Mutating a 63-residue minibinder against an immunoglobulin V-set domain

A phenylalanine stood out at this site, on a strand just beyond a turn made of a proline and two glycines. Nearby lay a patch of small aliphatic side chains and a polar loop. The target was an immunoglobulin V-set domain-containing protein from Osteoglossocephalai.

Target sequence: MVMLQAWYTPSLDISKNVVIWTFGTNKSTPVINFSSGKVGYGQNVFAKRVGFTAEMPSANLSIYINNTQESDSGRYACLVVVPGGEFISGQLSLNVKVPPSPPSAP

Starting binder: PSEELRERMARLLVAMLEGEDVTKEYEELSPEERREFERFLRRAGFKNIYEPGKKPSLERLPQ

Backbone model:
């Protein structure tokens, strides 16, 4: 399990803010989102392995990814859309190294 | 843009990211609202790719 940490300083009411996590630099692969009071997932390999670490809505946007693979390595973006307000965005990189498997013991 | 339009645009972005076909919802936007949506997407770091006969899709803008 790895954690991608993110948070922002909320202005007032965050219940209507939309939070979007994506993966990739050219094509945006959806990872997880919070919109209209609900957590949503992309139709991809992240859907079964990702979650928000805090109860949404929250100014703590951190997510966890279970069963990480080397293909999960790359650039992640987090975007907050404040209705009637600013966009808040950030990016971070994840480098997943798969350790060598030890020889199997019976 | 109105708060209602911004909420609609945010929902459209989420739907497009989840791979939903938003053609009907996109085509219901006026030309002015489509320009606002393209501006909204650019601020979020995206470009809308729309071709007749195909669903709208997203491309991430370079930094």
């Amino acid at each position: 399990m790895v954690m991608l940490q993110a948070w922002y300083t909320p202005s007032l009411d965050i219940s209507k803010n939309v939070v979007i996590w994506t993966f990739g630099t050219n094509k945006s692969t959806p990872v997880i989102n919070f919109s209209s009071g609900k957590v949503g997932y992309g139709q991809n390999v992240f859907a079964k392995r990702v979650g928000f670490t805090a109860e949404m809505p929250s100014a703590n946007l951190s997510i966890y990814i279970n069963n990480t693979q080397e293909s999960d390595s790359g650039r992640y973006a987090c975007l907050v859309v404040v209705p009637g307000g600013e966009f808040i965005s950030g990016q971070l990189s994840l480098n997943v190294k798969v350790p060598p498997s030890p020889p199997s013991a019976p | 843009p109105s708060e209602e339009l911004r909420e609609r645009m945010a929902r459209l972005l989420v739907a497009m990211l989840e791979g939903e076909d938003v053609t009907k919802e996109y085509e219901e936007l006026s030309p002015e609202e489509r320009r606002e949506f393209e501006r909204f997407l650019r601020r979020a770091g995206f470009k809308n790719i729309y071709e007749p006969g195909k669903k709208p899709s997203l491309e991430r803008l370079p930094q």

The binder began with F40, R43 and A44 of helix 3 gathered around that phenylalanine, target F87. Helix 1 laid L13, V14 and L17 against target I20, while F46 and R60, on the binder's strands, met target T22 and the loop after it. Structures and outcomes alike were computed rather than measured, with changes in predicted binding read from how a model scored each interface. Each step mutated the incumbent, the best design up to then.

1. R6Y/E18M/E20R scored level with the starting design, which remained the incumbent. In binder helix 1, R6 had hydrogen-bonded to the backbone of target V82 and G85, whereas tyrosine lay against G84 and G85. Binder M18 gave up the glutamate's hydrogen bond to target N33 and only grazed N33 and Y41. Binder loop position 20 made no lasting contact either way.

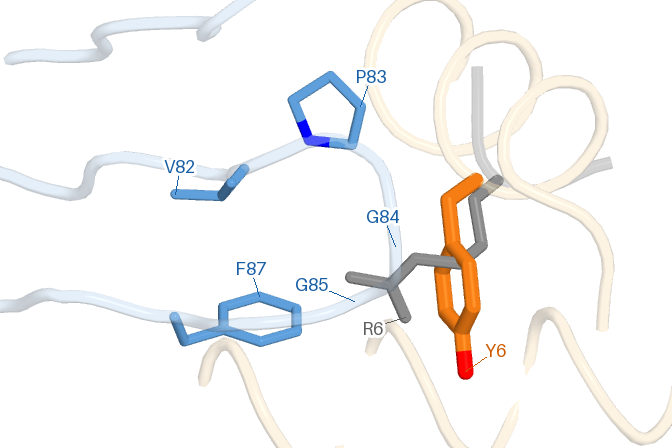
R6Y is shown with the old side chain in gray, the new one in orange, and target V82, P83, G84, G85 and F87 in blue. These views use one predicted model apiece and draw its polar contacts as dashes; the description keeps to bonds found in a majority of the models.

2. E18Q/A44W/E59N ranked lower. Binder E18 had bonded to target N33, A44 had sat against target F87, and E59 had brushed target N26. The variant could not be placed reliably, so it is only a guess that tryptophan was too large for the alanine's space.

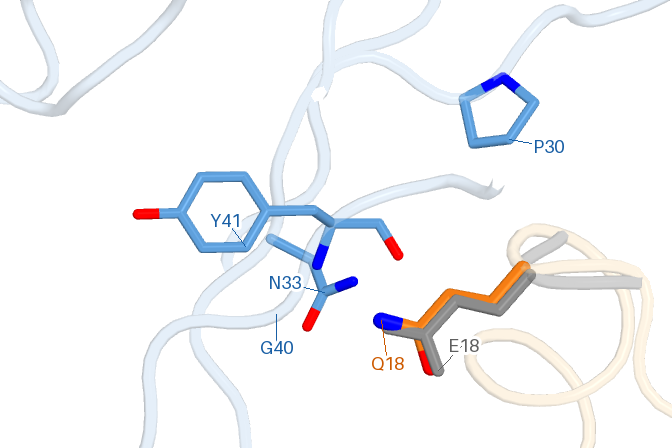
E18Q is shown near target P30, N33 and Y41, with the variant laid onto the earlier design's pose.

3. The calculation disfavored R11L/F40H/R43V. Binder R11 had scarcely reached target S36, but F40 had covered target V81 and F87, and R43 had also leaned on F87. A more polar ring and a shorter side chain may have covered that hydrophobic surface poorly, though there was no trustworthy pose to check.

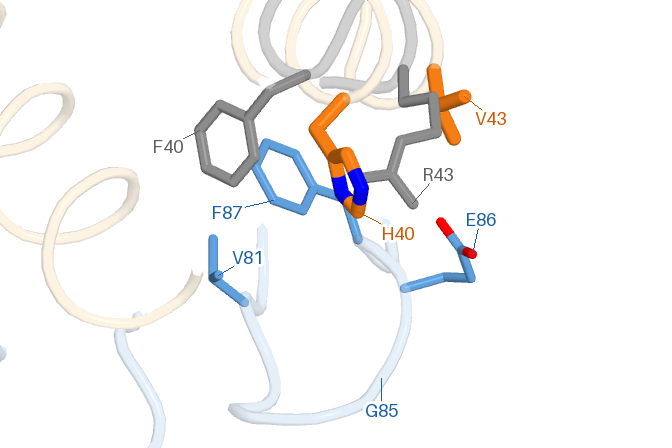
F40H and R43V are shown with target V81, G85, E86 and F87.

4. E18M/G19E tied with the incumbent and was not kept. The methionine exchanged a hydrogen bond to target N33 for packing against P30, N33 and Y41, and binder E19, in the loop after helix 1, also reached target P30. Elsewhere, binder R6 lost its bond to target G85 and binder F46 left target S28, perhaps offsetting the gains.

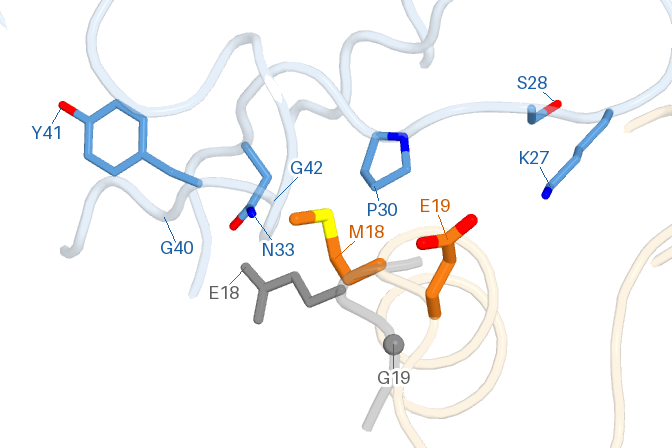
E18M and G19E are shown beside target residues including P30, N33 and Y41.

5. R6Y/L13R/R60H was inferior by the score, and its pose was uncertain. Binder L13 had rested on target I20, a poor neighbor for a charge. Binder R60, in strand 2, had hydrogen-bonded to target T22, touched T25 and paired backbones with N26, and histidine has much less reach. Either mutation could have been costly, while R6Y had already appeared in a tie.

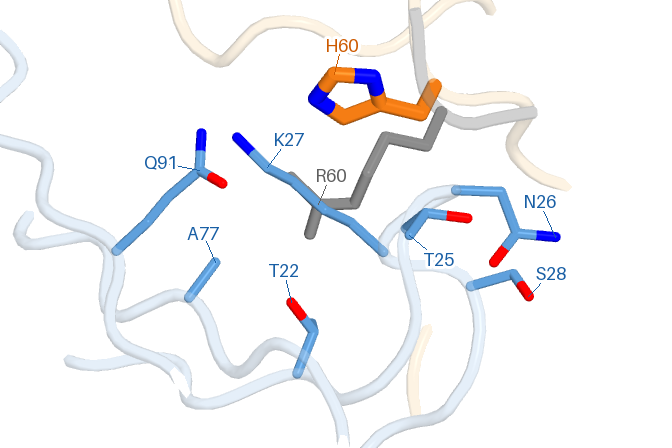
R60H is shown among target residues including T22, T25, N26 and S28.

6. R6E/E36R/R60K left the ranking about where it was. Despite its reversed charge, binder E6 still hydrogen-bonded to the target backbone, now at G84 and G85, as a backbone offers both donors and acceptors. Binder K60 lay against target N26 and S28 without the arginine's hydrogen bonds, and position 36 of helix 3 stayed out of the interface.

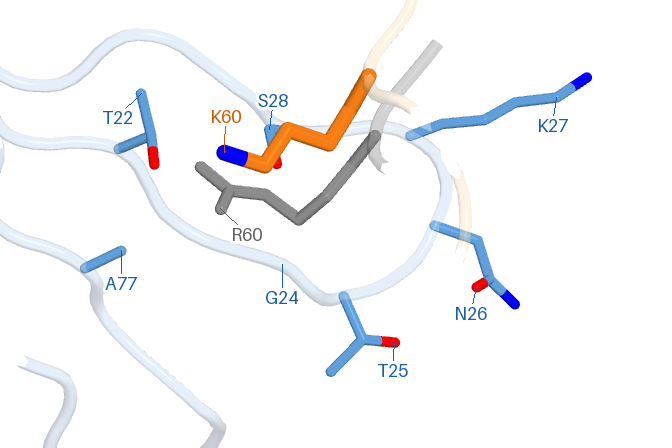
R60K is shown with target T22 and the stretch from G24 to S28.

7. R6Q/F46N also scored on a par with the incumbent. The glutamine bonded to the backbone of target G84 and G85. In binder strand 1, asparagine replaced the ring's packing on target T22 and S28 with a hydrogen bond to S28. The pose shifted and binder V14 lost target S35, so this looked like an even trade of packing for polar contact.

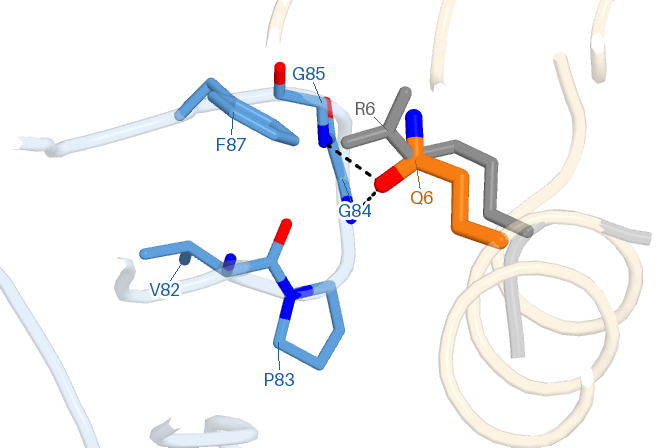
R6Q is shown beside target V82, P83, G84, G85 and F87.

8. E18M alone made no real difference to the score, and the starting design stayed in place. Packing against target P30 and N33 replaced the hydrogen bond to N33, with the same losses at binder R6 and F46 as in step 4. This spot seemed to accept either a polar or a flexible nonpolar side chain.

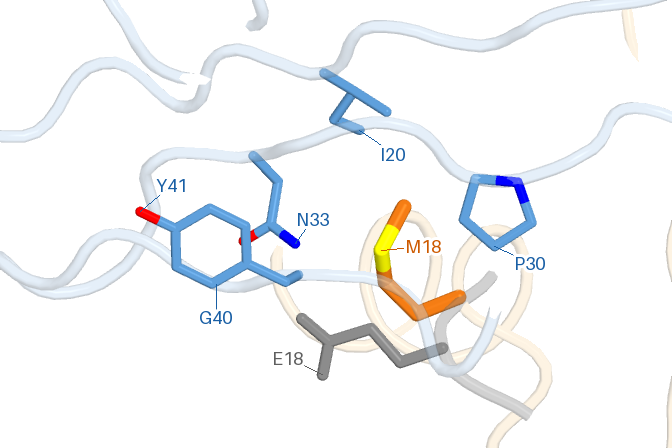
E18M is shown with target I20, P30, N33, G40 and Y41.

9. R6Y/E18M/F46Y scored above the starting design and became the incumbent. Binder Y6 traded backbone hydrogen bonds for packing on target G84 and G85, where the absence of side chains lets a ring approach closely. Binder M18 met target P30, Y46 both touched and hydrogen-bonded to target S28, and R43 gained a bond to the backbone of target G85. Comparison with step 1 suggested that the hydroxyl of Y46 mattered, but F46Y was never tried alone.

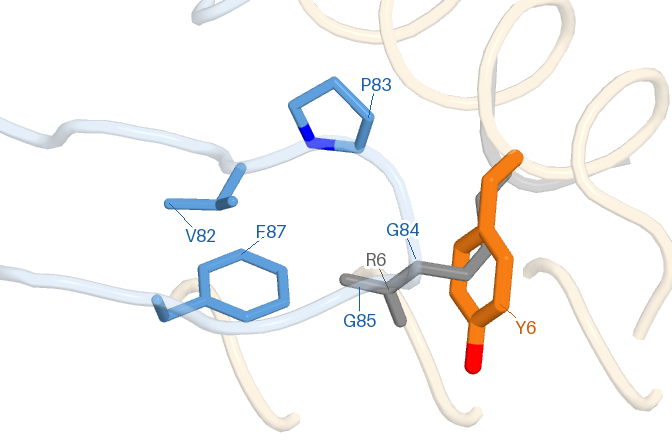
R6Y is shown against target V82 through G85, with F87 alongside.

10. V14F/L17N/M18S scored below the new incumbent. Binder V14 had contacted target I20, N33 and S35, binder L17 had contacted target I20 and T22, and the methionine had lain on target P30. No dependable pose emerged. Crowding by phenylalanine, or the loss of nonpolar surface at the other positions, could have upset the seating of helix 1.

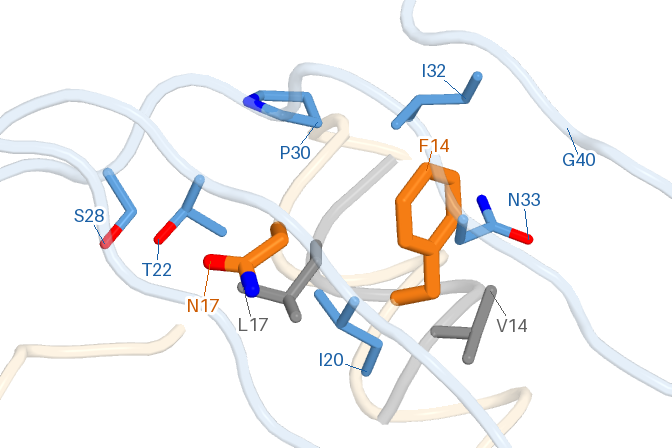
V14F and L17N are shown with target residues including I20, T22, P30 and N33.

11. Y6E/R11W/L13Y ranked far lower and could not be positioned with confidence. Binder Y6 had covered the target's glycine pair, R11 had skimmed target S35 and S36, and L13 had pressed on target I20. Glutamate at position 6 had been tolerated in step 6, which cast suspicion on the bulky aromatics. Both variants that replaced L13 lost ground, although neither isolated it.

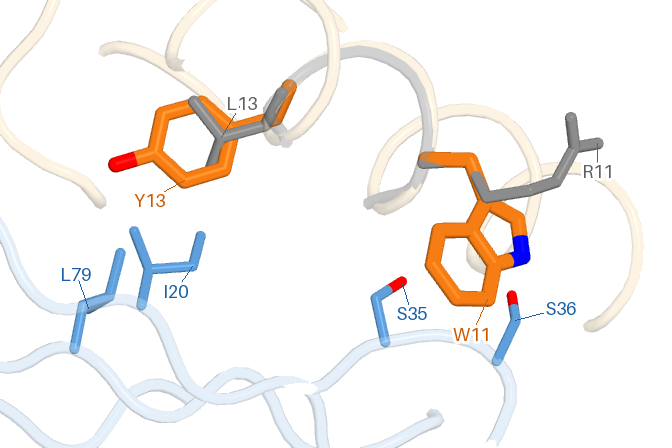
R11W and L13Y are shown near target I20, S35, S36 and L79, with the variant laid onto the earlier design's pose.

12. A10M was disfavored by the calculation. The alanine, in helix 1, had only brushed target V18 and V81, whereas methionine packed against V81 and P83. Binder R60 gained a hydrogen bond to target T22, but binder Y46 lost both its bond and its packing with target S28. The long side chain may have won local contact at the expense of the fit elsewhere.

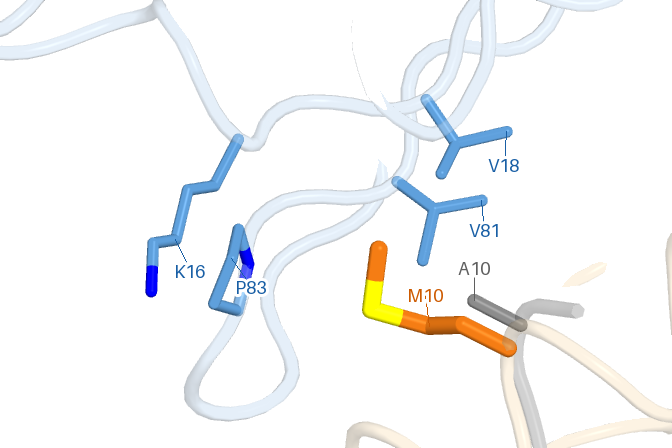
A10M is shown with target K16, V18, V81 and P83.

13. A10T/G19E was superior by the score, and both mutations were carried forward. Threonine settled against target V18 and V81, which alanine had hardly reached, and the glutamate added contact with target P30. Binder R60 gained its bond to target T22, while binder F40 slipped off target V81. A short branched residue plausibly filled the gap better than methionine, but the mutations arrived together, and G19E had tied only in a different background.

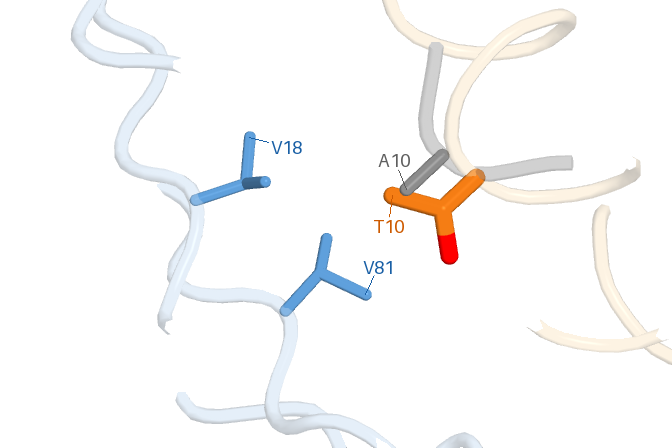
A10T is shown beside target V18 and V81.

14. A44R/Y46L scored far below the incumbent, with no reliable placement. Binder A44 had sat against target F87, and Y46 made only light contact with target T22 and S28 in the incumbent's model. As in step 2, a large residue at position 44 accompanied a loss, suggesting little room beside the target's ring. Removing the tyrosine may have contributed too.

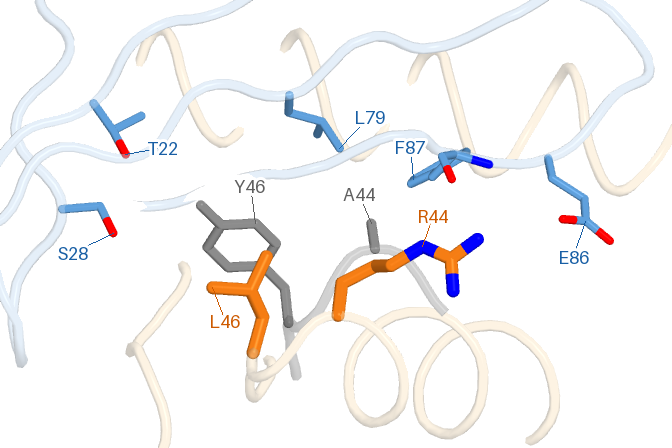
A44R and Y46L are shown with target T22, S28, L79, E86 and F87.

15. The calculation favored L17V, and this variant became the incumbent. Leucine and valine at this helix 1 position both packed against target I20, so the contacts did not explain the gain. Possibly the shorter side chain fitted more comfortably over the isoleucine while keeping the contact nonpolar.

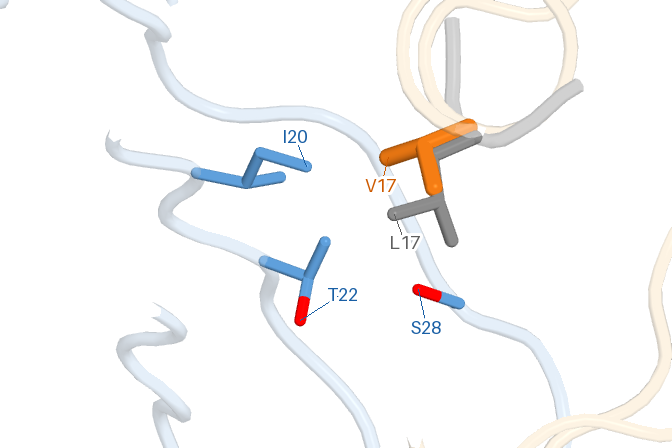
L17V is shown with target I20, T22 and S28.

16. E36D ranked about equal with the incumbent and was set aside. Neither acid held a contact with the target from this spot in helix 3, consistent with the tie when arginine stood there in step 6.

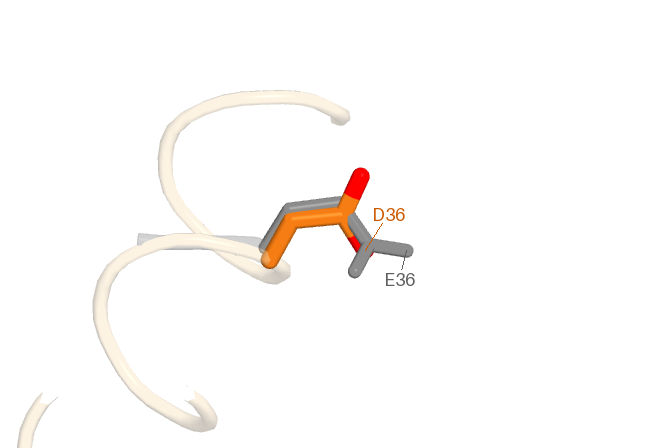
E36D is shown with no target residue close enough to be drawn.

17. V22A/K47R was neither favored nor disfavored. Binder position 22, in a loop, and position 47, in strand 1, had no persistent target contact before or after, so these mild substitutions probably had little to act on.

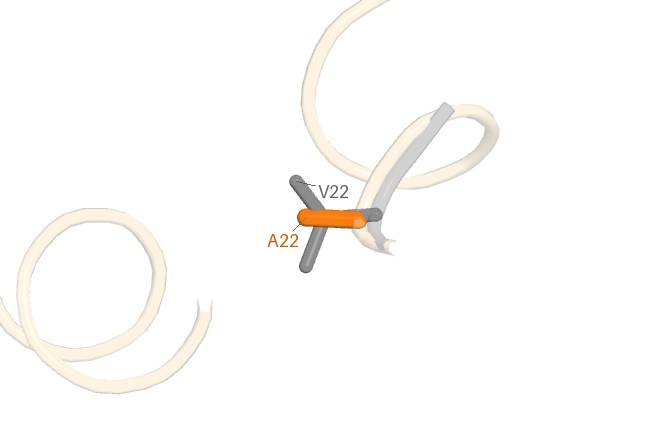
V22A is shown without target residues, none being near enough to draw.

18. M18E/E19D/F40R was far inferior by the score. Binder E18 recovered the hydrogen bond to target N33 and kept P30, but lacked the methionine's contact with target Y41, and the shorter D19 no longer held target P30. Binder R40 stayed on target F87 and bonded to the G85 backbone. Meanwhile binder Y6 left the glycine pair, packing on target V81 and bonding to the backbone of K16 and V81, and binder V14 lost target S35. The new hydrogen bonds apparently did not repay the lost packing, though no single mutation could be blamed.

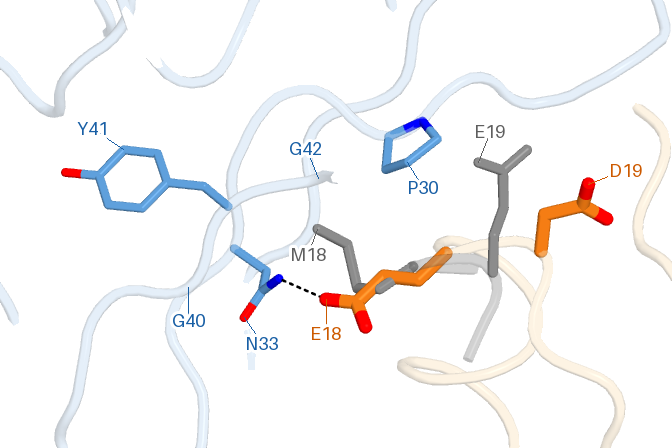
M18E and E19D are shown with target P30, N33, G40, Y41 and G42.

19. V22A by itself scored much the same as the incumbent and was not retained. As in step 17, neither valine nor alanine in this binder loop engaged the target in a sustained way.

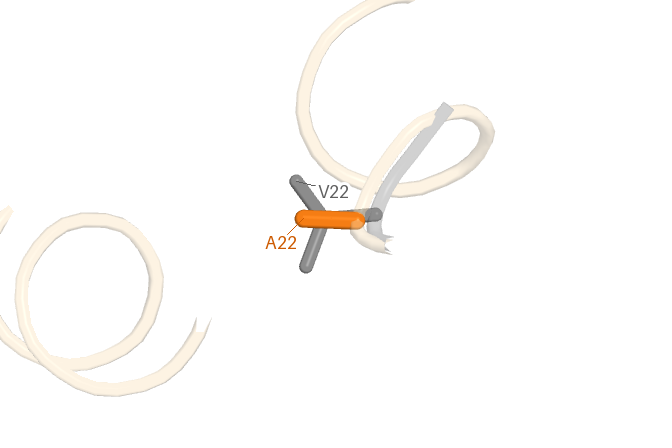
V22A is shown, with no target residue within drawing distance.

The best design overall came from step 15 and carried R6Y/A10T/L17V/E18M/G19E/F46Y. It ranked far higher than the start, and its interface was predicted with confidence.

Final binder: PSEELYERMTRLLVAMVMEEDVTKEYEELSPEERREFERFLRRAGYKNIYEPGKKPSLERLPQ

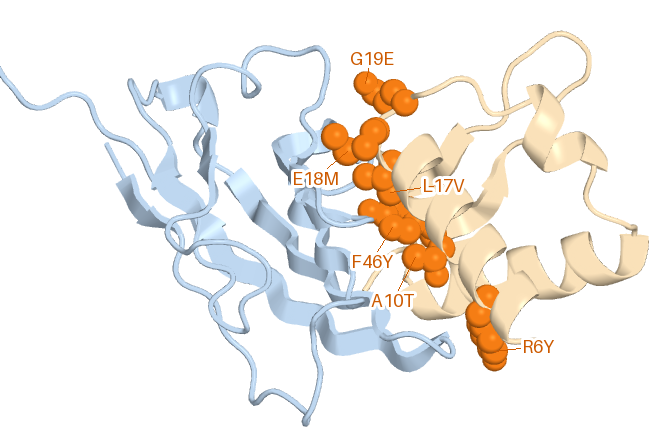
The whole final complex is shown with the target in pale blue, the binder in pale orange, and side chains that differ from the start as orange spheres.

Against this target, the predictions favored a helix of compact, mostly nonpolar side chains: binder L13, V14 and V17 over target I20, and binder T10 against target V18 and V81. Single mutations gave the clearest evidence, with valine preferred to leucine at position 17 and methionine disfavored at position 10. Toward the helix ends, the favored design put Y6 on the target's glycine pair and M18 and E19 on target P30, although positions 6 and 18 tolerated other chemistry. It enclosed target F87 with binder F40, R43 and a small A44, and met the polar region from target T22 to S28 with the hydrogen-bonding Y46 and R60. Binder positions 22, 36 and 47 seemed to matter little. Judging from combined mutations, the predictions argued against bulk at binder positions 14 and 44, against charged or more polar replacements at 13, 17 and 40, and against giving up broad packing merely to add hydrogen bonds.